# Nanobody variants against inositol hexakisphosphate and diphosphoinositol-pentakisphosphate kinase 1

Target, from isoform 4 of this kinase: MWSLTANEDESTTAHFFLGAGDEGLGTCGIGMRTEESDSELLEDEEDEVPPEPQIIVGICAMTKKSKSKPMTQILERLCRFDYLTVVILGEDVILNEPVENWPSCHCLISFHSKGFPLDKAVAYSKLRNPFLINDLAMQYYIQDRREVYRILQEEGIDLPRYAVLNRDPACPEECSLIEGEDQVEVNGAVFPKPFVEKPVSAEDHNVYIYYPSSAGGGSQRLFRKIGSRSSVYSPESSVRKTGSYIYEEFMPTDGTDVKVMVDAEI

Starting nanobody, numbered sequentially along its chain: QVQLVEYGGGSVQAGGYLRLSCVASGSTSNIYRTGWYRQAPGKERELVASISSIDSTRYADSVKGRFTISRDNAKNTVYLQMNSLKPEDTAVYYCAALTARNGRYDYWGQGTQVTVSS

The two are predicted to dock like this:
Amino acid sequence: MWSLTANEDESTTAHFFLGAGDEGLGTCGIGMRTEESDSELLEDEEDEVPPEPQIIVGICAMTKKSKSKPMTQILERLCRFDYLTVVILGEDVILNEPVENWPSCHCLISFHSKGFPLDKAVAYSKLRNPFLINDLAMQYYIQDRREVYRILQEEGIDLPRYAVLNRDPACPEECSLIEGEDQVEVNGAVFPKPFVEKPVSAEDHNVYIYYPSSAGGGSQRLFRKIGSRSSVYSPESSVRKTGSYIYEEFMPTDGTDVKVMVDAEI
Amino acid sequence: QVQLVEYGGGSVQAGGYLRLSCVASGSTSNIYRTGWYRQAPGKERELVASISSIDSTRYADSVKGRFTISRDNAKNTVYLQMNSLKPEDTAVYYCAALTARNGRYDYWGQGTQVTVSS
């Protein structure tokens, strides 16, 4: 007695659907060609020949991402397969509903972006155990510059010399920062100006470059506008006093606008 | 819990047209796909057309170019416009909703008769 909904072969079914019926790449032929000398066994409820079940593909992302041009192209290709049904988990649902109320799916496509509740998506994946098309755990990773730098360093990738200043928001003055006129000392490591101060959150684009007094002091404050990257000069030479930051030596390829900023200061 | 009610069945001459409506009530936000099925006497139930929550549509080969499925989300209604009707289209037409992860249509209407006379 067999069916695609039989409790034992769902993983086989998913494999079948990934490869079979795609138009025309010689990888087809994977179909359900096992030797089910079948008996149209009578199961419970339906006629003897039930329709093939649909594979439900859920899209879990903020609206801007789920309606993006790349995603639209993916969805159009998925919809060509008559055994797939795509469901978009709406932004209002993912933000405002408990995960127990989210639509169920067999496969999940989920991308992090600003405001996306990644912890809820992980909880949903544990609750419903869909096949994950993309790695949710990796998405935590790319949000924290400290983790990115640690991994790149462990992999032997050349990085500017850097130090991490962690501040407890409750006790911001309890940190290892000694600020001088033309340098900072972070955890015992000295960084002469110019140096770069980056927030630990990768989603925070407020990166500051501090100029030495010999170059007129102050700082260049980078920020993100819609669709562009911008900066503004500030006469403030003192580093930020709240939050956690990475301090790193200034390198020309890392400070893409340094030459322009120096020229503008003249 | 979803309830489905079909409207618009009836008798028509070959070459005519009908428009079926499927009105859903209850937990309608959980509907992934709505389908129209039909069953002629002595035959198995077959898919005629379906539409998903993202407006992806499918048609049986026998109705392509003659039938159009559409939906009005504000009214929780799915329509089947049936043009150029043939005697072979005579059947009971059922609306069905796919709401469960198992990928099967789990709610069905009572059906509406469509009769196409020569």

All structures and binding effects described here are computed by a model rather than measured.

## S53→D and R104→G

Q: What happens when the binder's CDR2 gains an acid and its CDR3 loses an arginine?

A: The pair is predicted to weaken binding greatly. In the parent sequence, S53 only grazes target V86 and V87, while R104 rests against target P53 and hydrogen-bonds to the backbone of P51. Glycine has no side chain to do either, and aspartate brings charge near hydrophobic residues. The variant cannot be placed reliably, and neither replacement can be blamed individually.

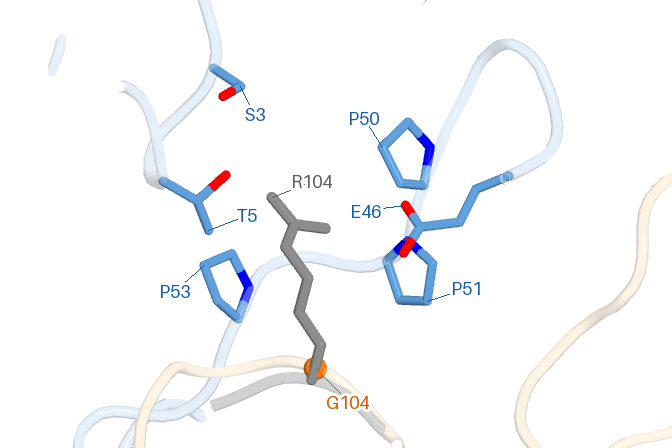
R104→G overlaid on the parent's pose near target P50, P51 and P53, with the old side chain gray, the new one orange and target residues blue. The close-ups each come from a single predicted structure, whose polar contacts are dashed; the text goes by what most predictions agree on, which may be fewer bonds.

## I54→V

Q: Does shortening this CDR2 side chain by one carbon matter?

A: Yes, it is predicted to weaken binding. Valine still touches V86 and I88 on a target strand, but the pose shifts and binder R104 loses its hydrogen bond to target P51. The longer isoleucine probably fills this hydrophobic patch better.

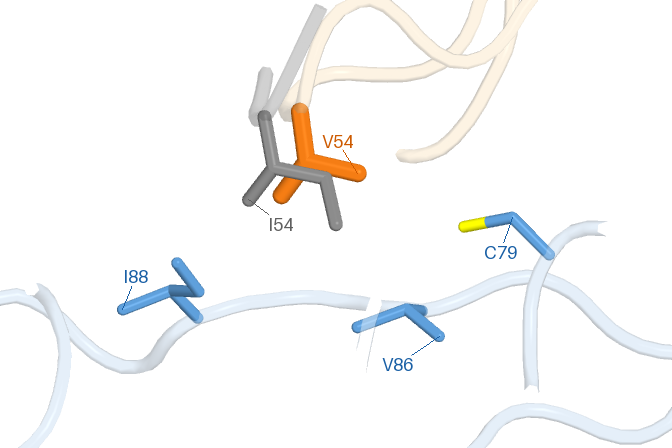
I54→V beside target C79, V86 and I88.

## Y32→F and R101→I

Q: How do hydrophobic replacements in CDR1 and CDR3 fare together?

A: Predicted binding weakens sharply. Binder Y32 normally hydrogen-bonds to the backbone of target S104. Binder R101 lies along target S104, C105 and H106 and bonds to the backbones of C105, R128 and N129. Neither new side chain can donate a hydrogen bond, which may be why no convincing pose emerges.

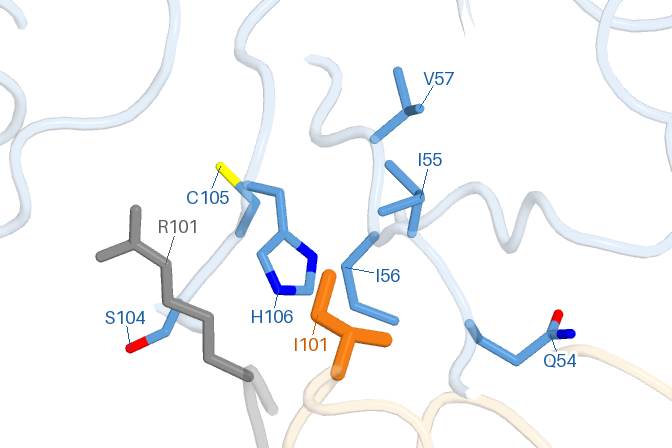
R101→I overlaid on the parent's pose near target I56, S104, C105 and H106.

## R101→G

Q: What if this CDR3 side chain is removed altogether?

A: The variant is predicted to weaken binding. Glycine keeps the hydrogen bond from its backbone to target H106, but the arginine's packing and other bonds disappear. The binder also shifts, breaking the link from its R104 to target P51. Backbone alone seems an incomplete substitute here.

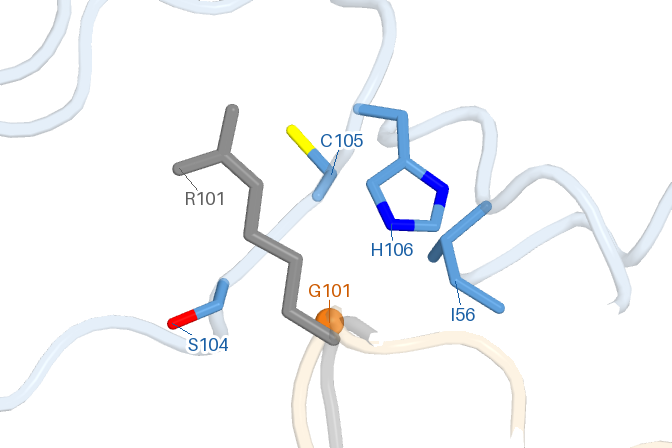
R101→G near target I56, S104, C105 and H106, with the old binder overlaid on the new pose.

## Y32→F

Q: What does removing just the hydroxyl of this CDR1 tyrosine do?

A: A large weakening of binding is predicted. The ring still meets target I56, V87 and P103, but its bond to the S104 backbone is gone. As the pose moves, binder R104 also releases target P51. An aromatic ring here may need that polar anchor to sit well.

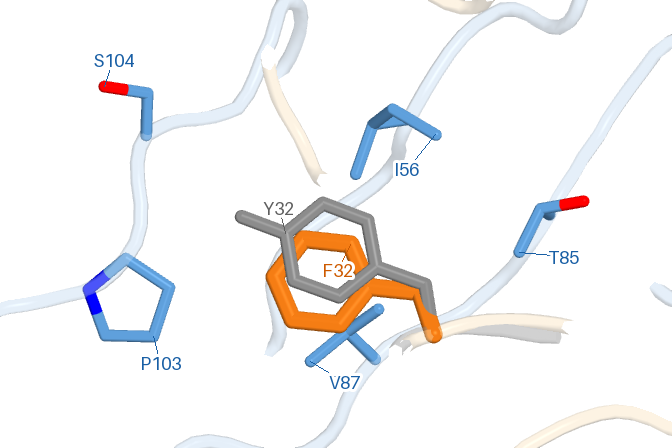
Y32→F among target I56, V87, P103 and S104.

## S53→D and I54→V

Q: How does the binder respond to these neighboring CDR2 replacements?

A: Together they are predicted to weaken binding severely. Aspartate puts a charge where serine brushed target V86 and V87, and valine offers less bulk to V86 and I88. No dependable pose is found. Since valine alone costs less, aspartate probably adds to the damage.

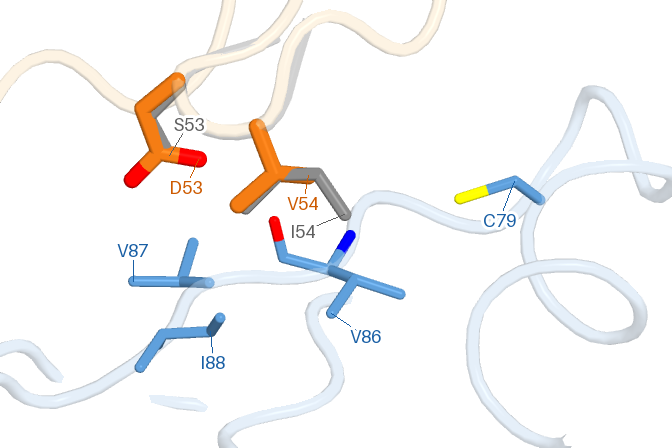
S53→D and I54→V overlaid on the parent's pose near target C79, V86, V87 and I88.

## G103→S

Q: What comes of giving this CDR3 glycine a small polar side chain?

A: The model predicts weaker binding. Glycine pairs backbone to backbone with target Q54, whereas serine bonds to target H106 instead. In the shifted pose, binder R101 loses its packing with target S104 and its backbone bond to H106, and binder R104 loses its bond to target P51. Glycine may permit a loop shape that serine disturbs.

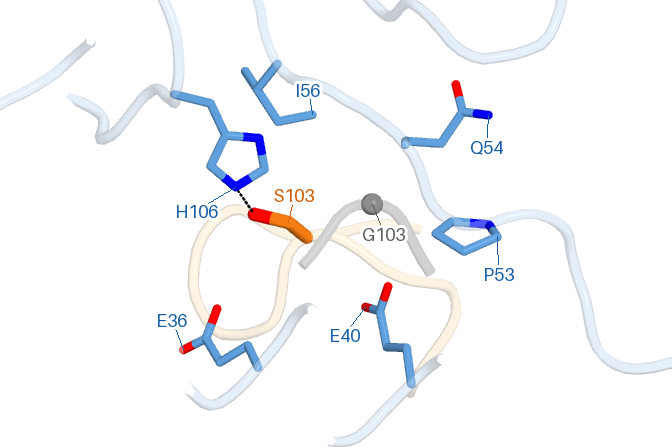
G103→S near target P53, Q54, I56 and H106.

## R58→Y and L98→W

Q: What is the effect of aromatic rings at these CDR2 and CDR3 positions?

A: They are predicted to weaken binding substantially. Binder R58 lies against target D82 and hydrogen-bonds to Q54 and the backbones of F81, D82 and L84, a network tyrosine is unlikely to reproduce. Tryptophan may crowd target Q54, which binder L98 touches. With no trustworthy pose, both explanations remain tentative, and the starting design is still the parent sequence.

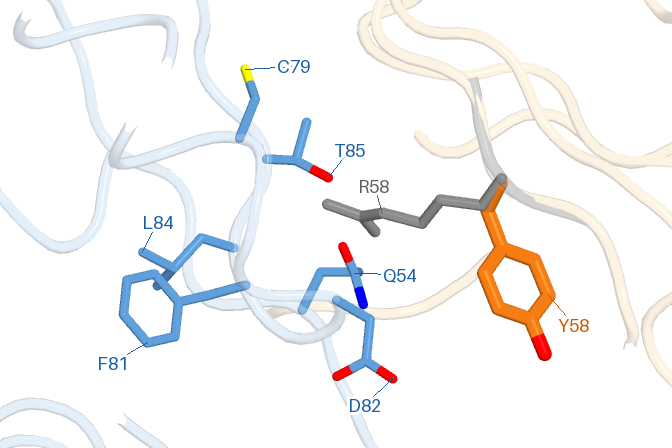
R58→Y overlaid on the parent's pose near target Q54, F81, D82 and L84.

## Y32→P and R101→K

Q: What follows from a proline in CDR1 combined with a lysine in CDR3?

A: This variant is predicted to strengthen binding, and it becomes the parent sequence. Proline keeps contact with target I56 and V87 but gives up P103 and the bond to S104. Lysine retains only its backbone bond to target H106, and binder R104 lets go of target P51.

In the new pose, however, binder N30 reaches target P103 and binder A100 settles against target S104. Neighbors thus take over surfaces the old side chains covered, perhaps helped by proline stiffening its loop. The gain belongs to the pair, as neither replacement is tried alone.

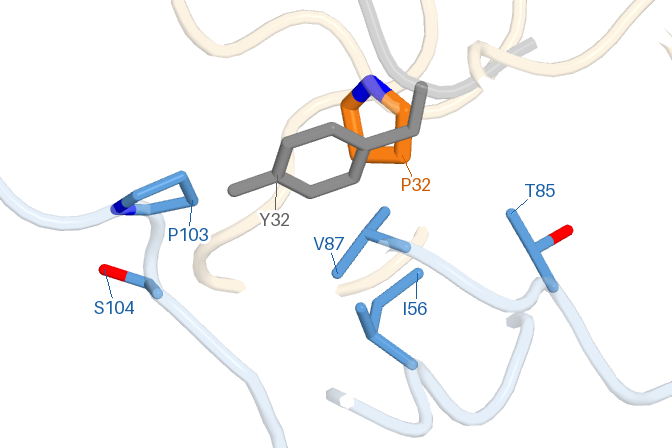
Y32→P beside target I56, V87, P103 and S104.

## N102→R

Q: Does a long, positive side chain make a difference at this CDR3 position?

A: It does, and is predicted to strengthen binding. Asparagine only skims target P53, Q54 and H106, and arginine remains just as peripheral, near P53 and H106. The pose adjusts, but the contacts do not explain the gain. R102 joins P32 and K101 in the parent sequence.

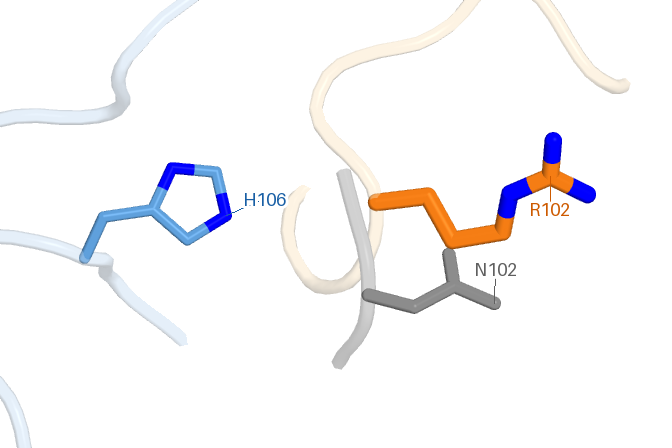
N102→R near target H106.

## R33→T and R104→H

Q: What if shorter residues replace these CDR1 and CDR3 arginines?

A: Binding is expected to weaken markedly. Binder R33 hydrogen-bonds to target T85, and binder R104 leans on target P53. Threonine and histidine may lack the reach, and both give up positive charge. The model finds no credible arrangement, and their separate effects are unknown.

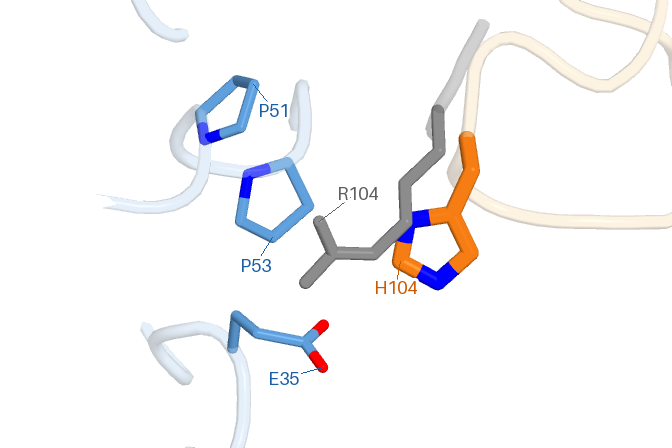
R104→H overlaid on the parent's pose near target E35, P51 and P53.

## S53→E

Q: How does glutamate compare with serine at this CDR2 position?

A: It is predicted to weaken binding, so serine stays. Where serine hardly meets the target, glutamate presses against target V87 and bonds to the I88 backbone in a shifted pose. The cost of placing an acid by this hydrophobic strand may outweigh those contacts, which would also fit the aspartate variants.

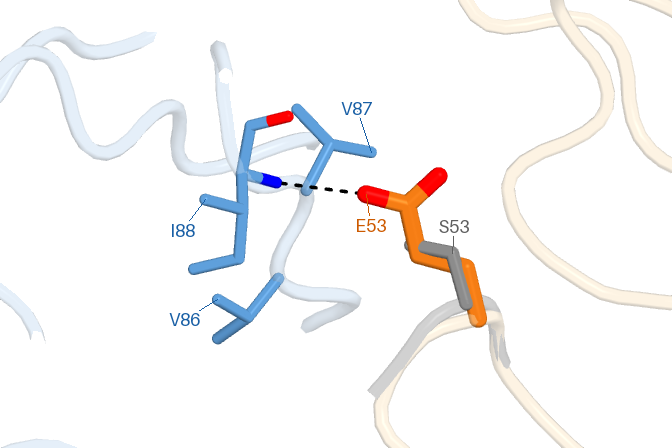
S53→E beside target V86, V87 and I88.

## P32→I

Q: What does a branched hydrophobic residue do in place of the CDR1 proline?

A: Much weaker binding is the prediction. Isoleucine keeps target I56 and V87 and adds T85, but the binder moves. Its N30 leaves target P103, its L98 leaves target T85, and its A100 loses a backbone bond to target H106. As with phenylalanine, hydrophobic contact here seems insufficient if the surrounding loops sit less well.

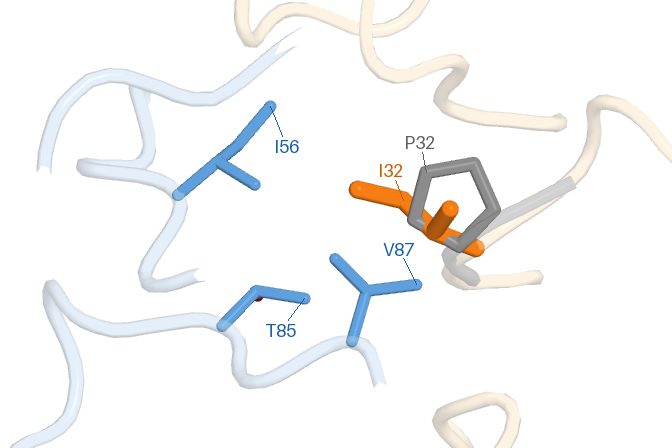
P32→I beside target I56, T85 and V87.

## P32→Y and I54→F

Q: What results from restoring the CDR1 tyrosine while adding a CDR2 phenylalanine?

A: The combination is predicted to weaken binding heavily, and the parent sequence stands. Tyrosine could disrupt the arrangement around target I56 and V87, while phenylalanine may be too bulky for isoleucine's place against target V86 and I88. No reliable pose is available to tell these possibilities apart.

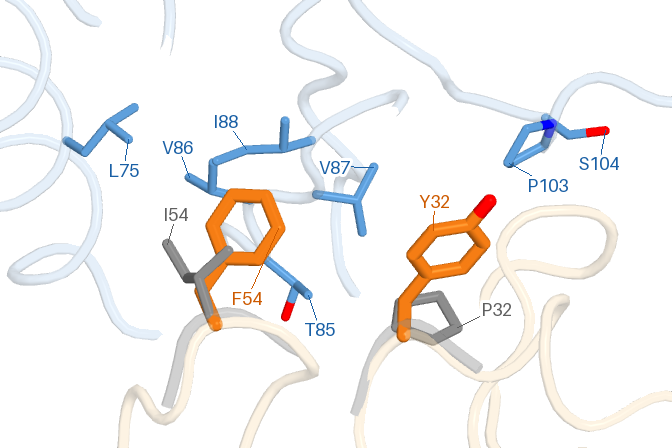
P32→Y and I54→F overlaid on the parent's pose near target V86, V87, I88, P103 and S104.

## The resulting design

The best design carries Y32→P, R101→K and N102→R. It is predicted to bind more strongly than the start, with moderate confidence in its modelled interface.

Final sequence: QVQLVEYGGGSVQAGGYLRLSCVASGSTSNIPRTGWYRQAPGKERELVASISSIDSTRYADSVKGRFTISRDNAKNTVYLQMNSLKPEDTAVYYCAALTAKRGRYDYWGQGTQVTVSS

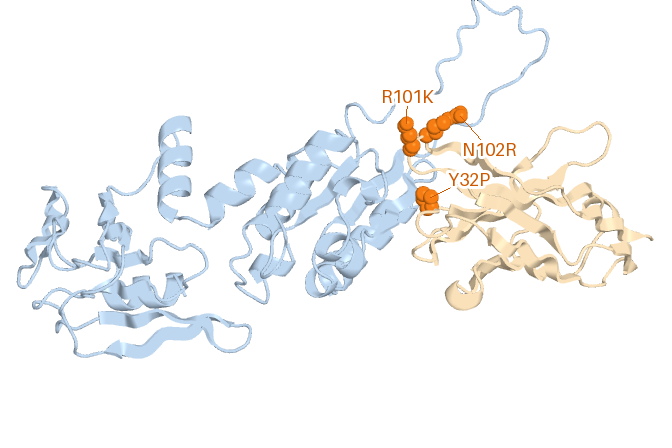
The final complex, with the target pale blue, the binder pale orange and side chains that differ from the start as orange spheres.

## What this target wants

The predictions favor well-fitted hydrophobic side chains against the target's strands: isoleucine at binder position 54 for target V86 and I88, and proline at 32, accompanied by K101, for target I56 and V87. Binder N30 and A100 then cover target P103 and S104.

Around this patch, the favored design keeps arginines at 33 for target T85, at 58 for the backbone around target D82, and at 104 for target P53, although these are only replaced in pairs. In CDR3, the model prefers R102 and G103, whose backbone pairs with target Q54, while the backbones of A100 and K101 hold target H106.

The predictions argue against acids at binder position 53, valine at 54, phenylalanine or isoleucine at 32, glycine at 101 and serine at 103. An added contact is no guarantee of improvement, especially when it displaces others.